# Side-chain changes in a minibinder against a bacterial peptidase S26 domain

The binder covers a largely hydrophobic surface of β-strands, rich in phenylalanine, on a bacterial peptidase S26 domain-containing protein. The 63-residue binder lays three helices against this surface, then runs through a loop into a short C-terminal strand that pairs with the target's backbone. All structures and binding effects described here are computed predictions, not measurements.

Target sequence: MFKVFEVSGYSLYPLLKEAERIFCIKVFSFSSLKPLDIVVFYKEPQGLMIKQIKSIDQEQYFVVGTNADSIDSRDFGTISKNEIKYKLLFKF

Starting binder sequence: DMSAKELNAKLSKAHAAEFGKPPEEPFEEYEKIAKNYAKLSPEEKKQFARFLREEFKIELVKA

In silico complex, binder last:
């Protein structure tokens, strides 16, 4: 249900910093996701990634980092809800 | 209002529901955990952070 992650990388700096720990909740089919939510999703070949929702269109999620070097939806397109595994609740 | 002990109890209840079956309750109920965490004093946040490190396996995620 819940997960603790440690952030690796700088694509969401300063929203999330390298080595920062975050507490997340699993995303279910009934979960409501909105722009500005920060989500963990699975993407080959990188594995679990974390980015911020910029926009949502018909259950397709455009996710971005805050850094220009971020590899995100500007590179690989939108992701579907079933690819989204967790949502950030808080940093600790 | 909510102490670290109360927040721990709430997390334990949600965790127990997971073991039985996925919760069918509204997602926003769990989002209140973040609001309550923000209200904790610095000392309470430190205690709760220790609880989280001890109770959960920490996994890496790539930003």
């Amino acid at each position: 249900m819940f997960k603790v992650f440690e952030v690796s990388g700088y694509s969401l700096y300063p929203l999330l910093k390298e080595a920062e720990r975050i507490f997340c909740i699993k995303v279910f089919s009934f979960s409501s996701l909105k722009p500005l939510d920060i989500v963990v999703f699975y993407k080959e070949p990188q594995g679990l990634m974390i980015k911020q929702i910029k926009s949502i269109d018909q259950e397709q999620y455009f996710v971005v980092g805050t850094n220009a070097d971020s590899i995100d939806s500007r590179d690989f397109g939108t992701i579907s809800k079933n690819e989204i595994k967790y949502k950030l609740l808080f940093k600790f | 209002d909510m102490s670290a002990k109360e927040l721990n109890a709430k997390l334990s209840k949600a965790h127990a529901a997971e073991f039985g079956k996925p919760p069918e309750e509204p997602f926003e109920e769990y989002e209140k955990i973040a609001k309550n965490y923000a209200k904790l004093s610095p000392e309470e946040k430190k205690q709760f952070a220790r609880f989280l490190r001890e109770e959960f396996k920490i996994e890496l995620v790539k930003a």

Every change is in the binder. Each mutant is made from and compared with the parent, meaning the best design at that point.

## The loop and the terminal strand

The first mutant combines Phe56→Val and Ile58→Glu in the loop after helix 3. Phe56 lies against target Phe2, Val4 and Phe23, and Ile58 against target Val4, Glu6 and Arg21. Carrying both changes, the binder is predicted to bind far more weakly than the parent. No reliable complex emerges. Lost aromatic packing or a new negative charge near target Glu6 could each be responsible.

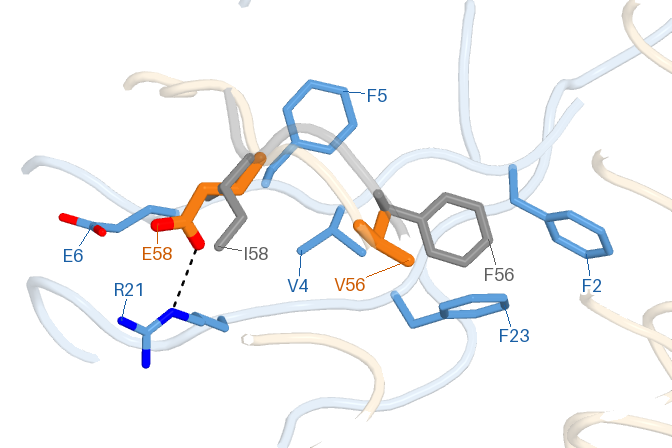
Phe56→Val and Ile58→Glu, with old side chains in gray, new ones in orange, and target Phe2, Val4, Phe5, Glu6, Arg21 and Phe23 in blue. Only one of the repeated predictions is pictured each time, with dashes for its possible hydrogen bonds; the text follows the consensus of the predictions, so the two can differ.

Leu11→Ala in helix 1 accompanies Phe56→Glu. Both original residues touch target Phe2 and Phe23. Against the target, this mutant is predicted to perform far worse than the parent. Its placement is uncertain, plausibly because it removes nonpolar cover from these rings and brings a carboxylate beside them.

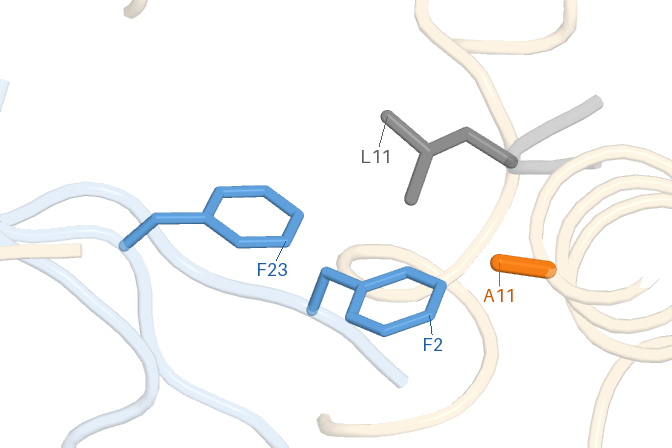
Leu11→Ala near target Phe2 and Phe23, with the mutant laid onto the parent's pose.

Ile58→Trp is paired with Val61→Leu. On the strand, Val61 nestles among target Phe5, Val7, Val40, Leu48, Met49 and Ile50. Should these changes be made, recognition of the target is expected to deteriorate. Trp58 keeps the isoleucine's partners, but Leu61 loses target Val7 and Met49, and binder Lys62 loses its backbone hydrogen bonds to target Leu48 and Ile50. The extra bulk may displace the strand.

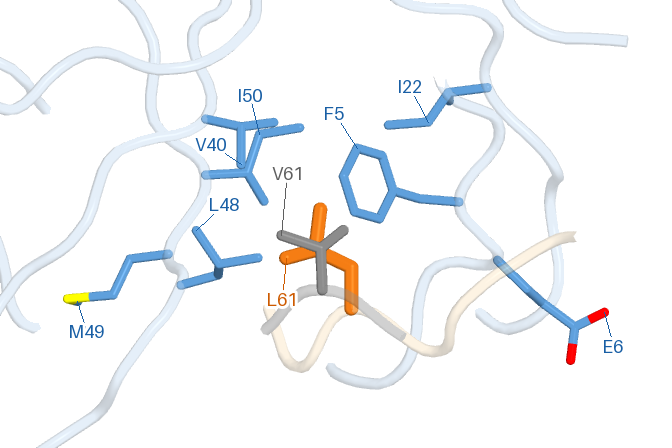
Val61→Leu among target Phe5, Val40, Leu48, Met49 and Ile50.

Leu60→Lys replaces a strand residue that rests on target Glu6. With this change, the binder is expected to be weaker than the parent. The lysine only grazes target Glu6 and Leu48, forming no salt bridge. Farther away, binder Ala14 and Glu18 lose contacts while His15 and Phe48 gain them. Leucine's packing appears more useful here than a complementary charge.

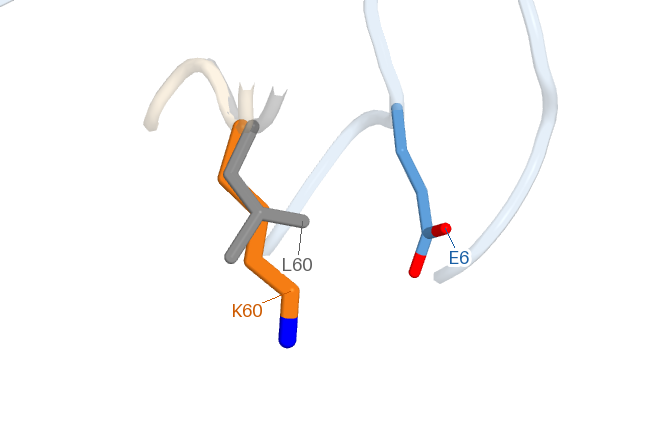
Leu60→Lys beside target Glu6.

Phe56→Arg alters only the loop residue that meets target Phe2, Val4 and Phe23. The modeled mutant performs far worse than the parent and has no dependable bound arrangement. A flexible, charged side chain probably cannot stand in for a ring in this nonpolar cluster.

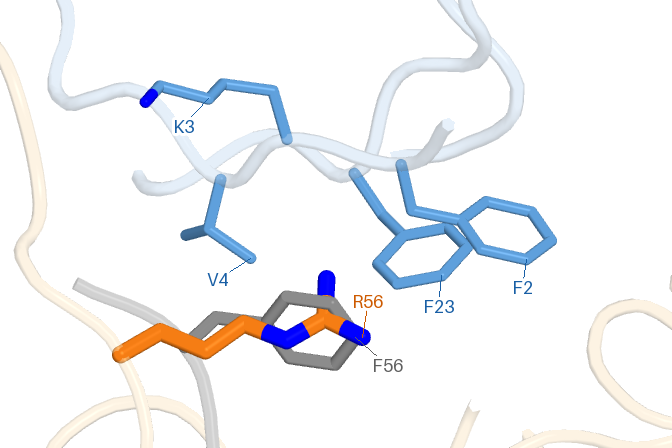
Phe56→Arg with target Phe2, Lys3, Val4 and Phe23.

Ile58→Val comes with Glu59→His. Strand residue Glu59 touches target Phe5, forms a salt bridge with target Lys3, and pairs with the target backbone at Val4 and Glu6. With both changes made, recognition is predicted to continue essentially unaltered. Val58 touches only target Glu6, while His59 gives up the salt bridge but retains the packing and backbone bonds. The salt bridge therefore seems dispensable, and the parent is kept.

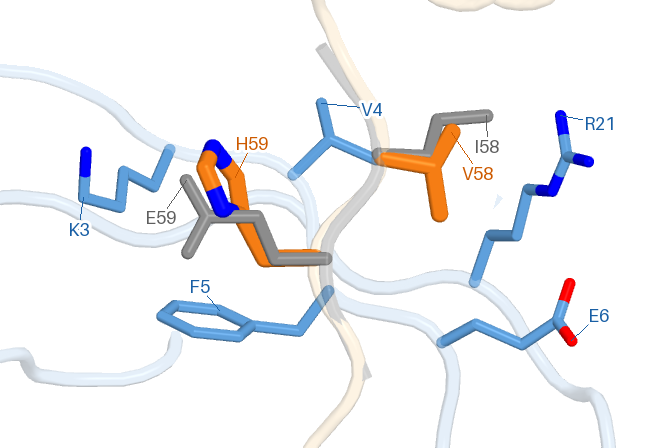
Ile58→Val and Glu59→His with target Lys3, Val4, Phe5, Glu6 and Arg21.

Ile58→Phe puts a ring at the loop position facing target Val4, Glu6 and Arg21. Carrying it, the binder is predicted to be weaker than the parent. The ring keeps the same partners, and binder Ile33 gains target Phe90, so the contacts do not explain the decline. This partly polar site may prefer a compact, branched side chain.

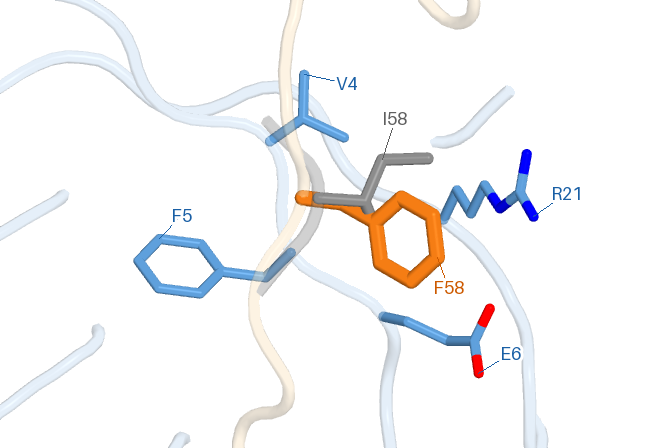
Ile58→Phe against target Val4, Phe5, Glu6 and Arg21.

## Helix 3 and the aromatic patch

Ala49→Phe, at a helix 3 position touching target Phe92, is combined with Phe56→Leu in the loop. In the prediction, this mutant fares far worse than the parent and cannot be placed with confidence. Both new residues are hydrophobic, which suggests a problem of shape: crowding at position 49, loss of the flat ring at 56, or both.

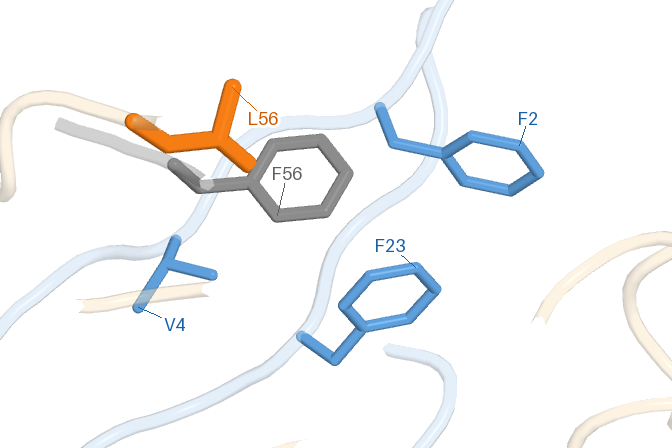
Phe56→Leu near target Phe2, Val4 and Phe23.

Leu52→Gln affects a helix 3 residue seated among target Phe23, Phe90 and Phe92. Should it be made, recognition is expected to deteriorate sharply. No well-defined complex results. The likely cost is burying a polar amide among rings that offer it no good hydrogen-bond partner.

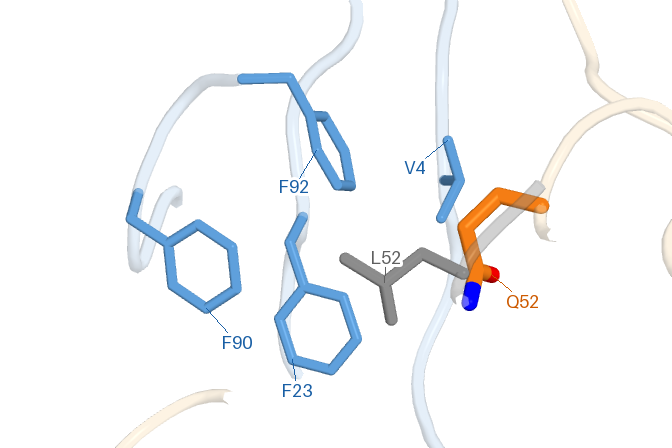
Leu52→Gln among target Val4, Phe23, Phe90 and Phe92.

Gln47→Phe changes a helix 3 residue with no persistent target contact. Carrying it, the binder is predicted to be far stronger than the parent, and this mutant becomes the new parent. Phe47 makes no lasting contact either. However, binder Asp1 now touches target Met1 and hydrogen-bonds to its backbone and to target Tyr86. Binder Leu11 and Ala14 leave target Phe2, and Leu11 also leaves target Phe23. The benefit seems indirect, perhaps arising from altered packing between the helices.

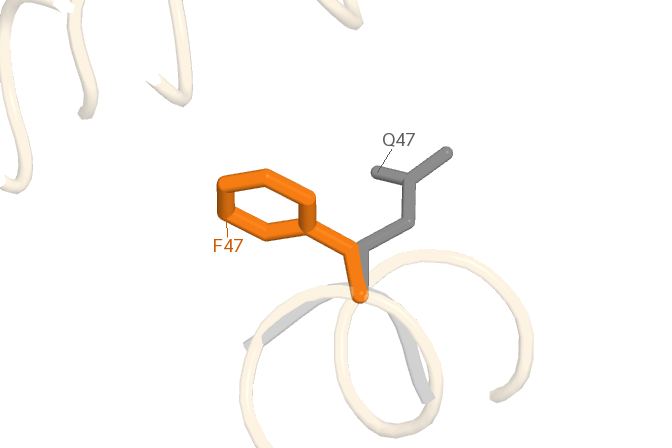
Gln47→Phe, with no target residue close enough to be drawn.

## The binder's N-terminus and helical face

Ser3→Tyr enlarges a residue in the N-terminal loop that only brushes target Met1 and Phe2. This mutant is predicted to perform worse than its Phe47 parent. The tyrosine settles against target Met1, so closer contact brings no benefit here. Its bulk may disturb the neighboring binder residues.

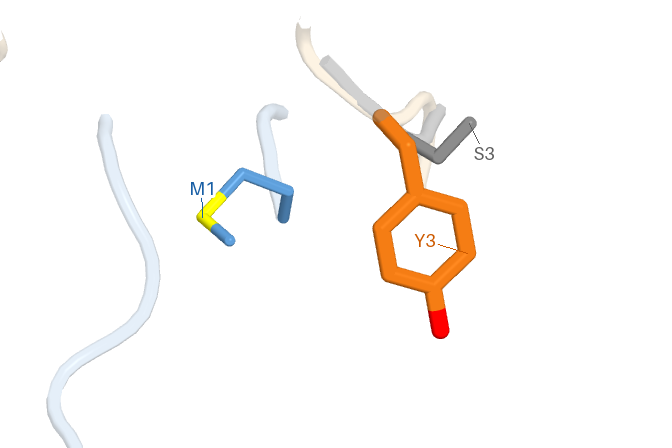
Ser3→Tyr beside target Met1.

Ala49→Leu is joined by Lys62→Met. In this parent, Ala49 lightly touches target Phe92, and the Lys62 backbone pairs with target Leu48 and Ile50. If both changes are made, predicted recognition deteriorates greatly. Leu49 reaches target Phe90 and Phe92, and Met62 keeps the backbone bonds while adding target Ser8. Binder Arg53 gains target Phe92, but binder Ile33 loses target Phe90. Crowding at position 49 would fit this result and the earlier Ala49→Phe mutant, although neither isolates it.

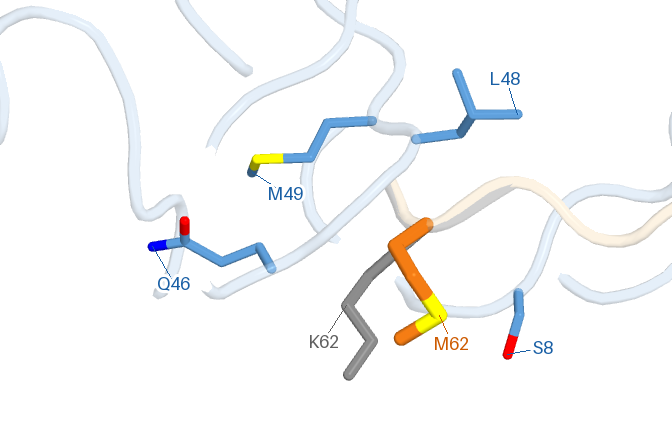
Lys62→Met with target Ser8, Gln46, Leu48 and Met49.

Leu7→Phe and Leu52→Val alter helices 1 and 3. Leu7 lies against target Phe2 and Phe23, and Leu52 against target Phe23, Phe90 and Phe92. The resulting binder is expected to be weaker than the parent. Phe7 keeps the same partners, whereas Val52 touches target Val4 and Phe92 but no longer Phe23 or Phe90. Valine may be too short to span the patch, though Phe7 could also contribute.

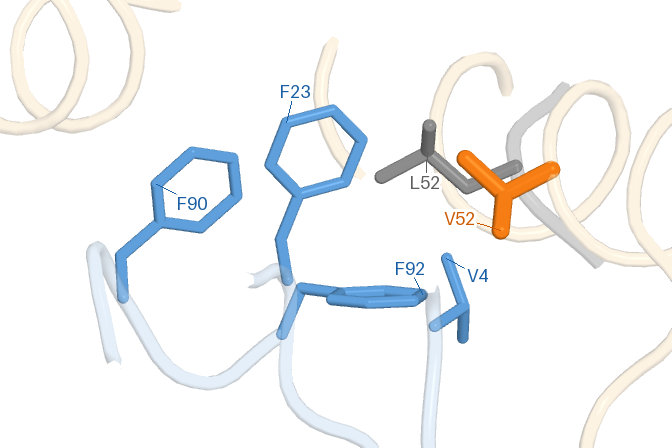
Leu52→Val among target Val4, Phe23, Phe90 and Phe92.

Asp1→Gln is paired with Tyr30→Gln in helix 2. Asp1 contacts target Met1, Phe2, Lys3 and Tyr86, while Tyr30 touches target Met1, Phe2 and Ile25. Against the target, this mutant is predicted to perform better than the parent, and both changes are carried forward. Gln1 merely skims target Met1, Gln30 retains target Met1 and Ile25, and binder Met2 loses its backbone bond to target Phe2. These sparser contacts do not explain the gain, and neither change can be credited alone.

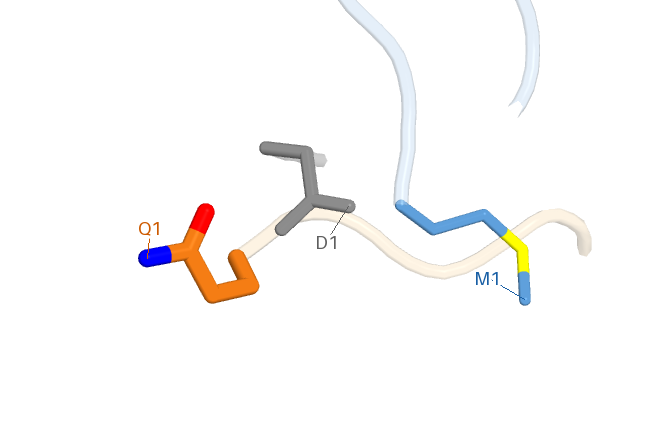
Asp1→Gln near target Met1, with the previous binder laid onto the new pose.

## The strand pairing and adjoining hydrophobic sites

Leu52→Arg, facing the target's aromatic patch, comes with Lys62→Tyr, where the backbone pairs with target Leu48 and Ile50. Should both be made, recognition is expected to deteriorate severely. No trustworthy binding mode is found. Burying a charge among phenylalanines is a likely cause, in line with Leu52→Gln, but the tyrosine's share is unknown.

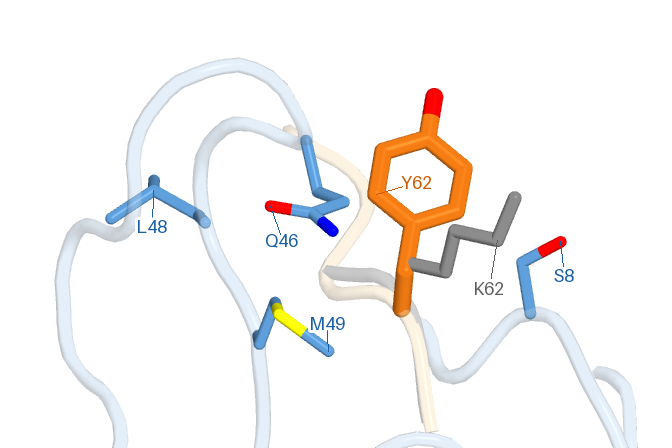
Lys62→Tyr with target Ser8, Gln46, Leu48 and Met49.

Glu59→Asp shortens the strand residue that touches target Phe5 and forms the salt bridge with target Lys3. Carrying it, the binder is predicted to bind about as well as the parent, which is retained. Asp59 preserves the packing, salt bridge and backbone bonds. Together with the histidine mutant, this suggests that backbone pairing matters more here than the exact side chain.

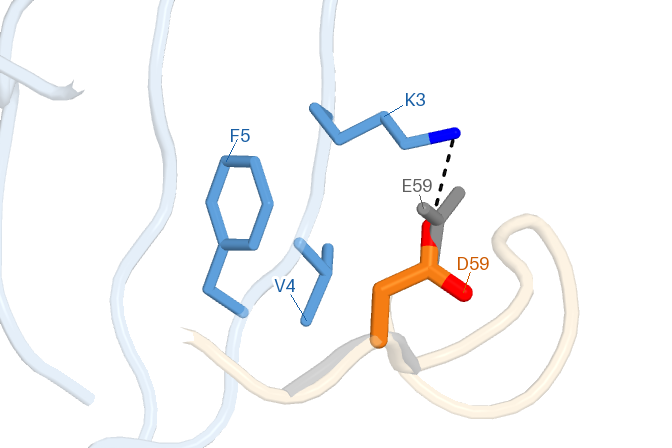
Glu59→Asp alongside target Lys3, Val4 and Phe5.

Glu59→Gln removes the charge beside target Lys3, while Val61→Trp enlarges the residue in the pocket around target Phe5, Val40 and Ile50. The mutant's computed performance is far worse than the parent's, and its position on the target is unresolved. Since position 59 tolerates other changes, an indole too large for the pocket is the likelier cause.

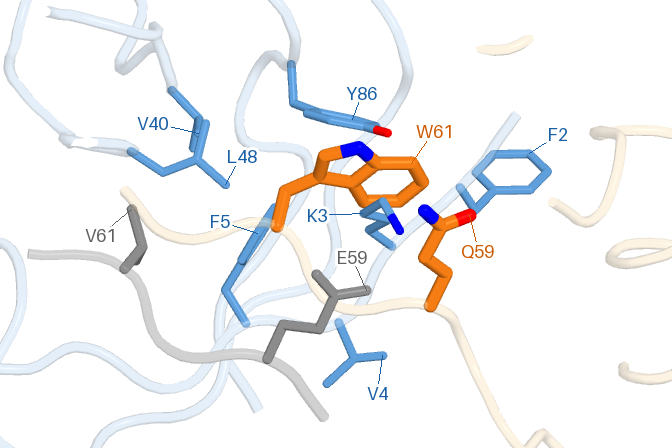
Glu59→Gln and Val61→Trp near target Lys3, Phe5, Val40 and Leu48, with the mutant laid onto the parent's pose.

## The interface as a whole

The best design carries Asp1→Gln, Tyr30→Gln and Gln47→Phe. It is predicted to bind far better than the starting binder, and its interface is modeled with confidence.

Final binder sequence: QMSAKELNAKLSKAHAAEFGKPPEEPFEEQEKIAKNYAKLSPEEKKFFARFLREEFKIELVKA

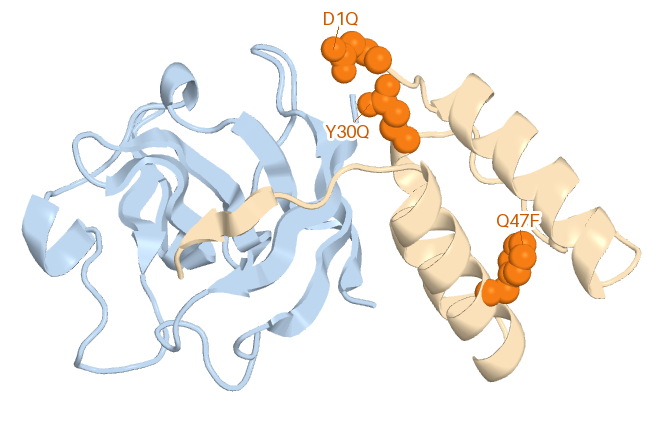
The final complex, with the target in pale blue, the binder in pale orange, and side chains that differ from the start as orange spheres.

The predictions favor closely fitted nonpolar side chains over the target's phenylalanines: binder Phe56 against target Phe2, Val4 and Phe23, and binder Leu52 against target Phe23, Phe90 and Phe92. Binder Leu7, Ile33, Tyr37 and Phe48 extend this cover. The predictions also favor a strand whose backbone pairs with the target from binder position 59 to 63, with leucine at 60 and a compact valine in the pocket at 61. Position 58 suits isoleucine and apparently valine, while 59 accepts glutamate, aspartate or, alongside Val58, histidine. Phenylalanine at 47 and the glutamine pair at 1 and 30 are favored for reasons their own contacts leave unexplained.

The predictions disfavor polar or charged residues at binder positions 52 and 56, aromatic rings at 58, tyrosine at 3 and lysine at 60. Larger side chains at 49 and 61 also look unfavorable, although that evidence comes only from paired changes.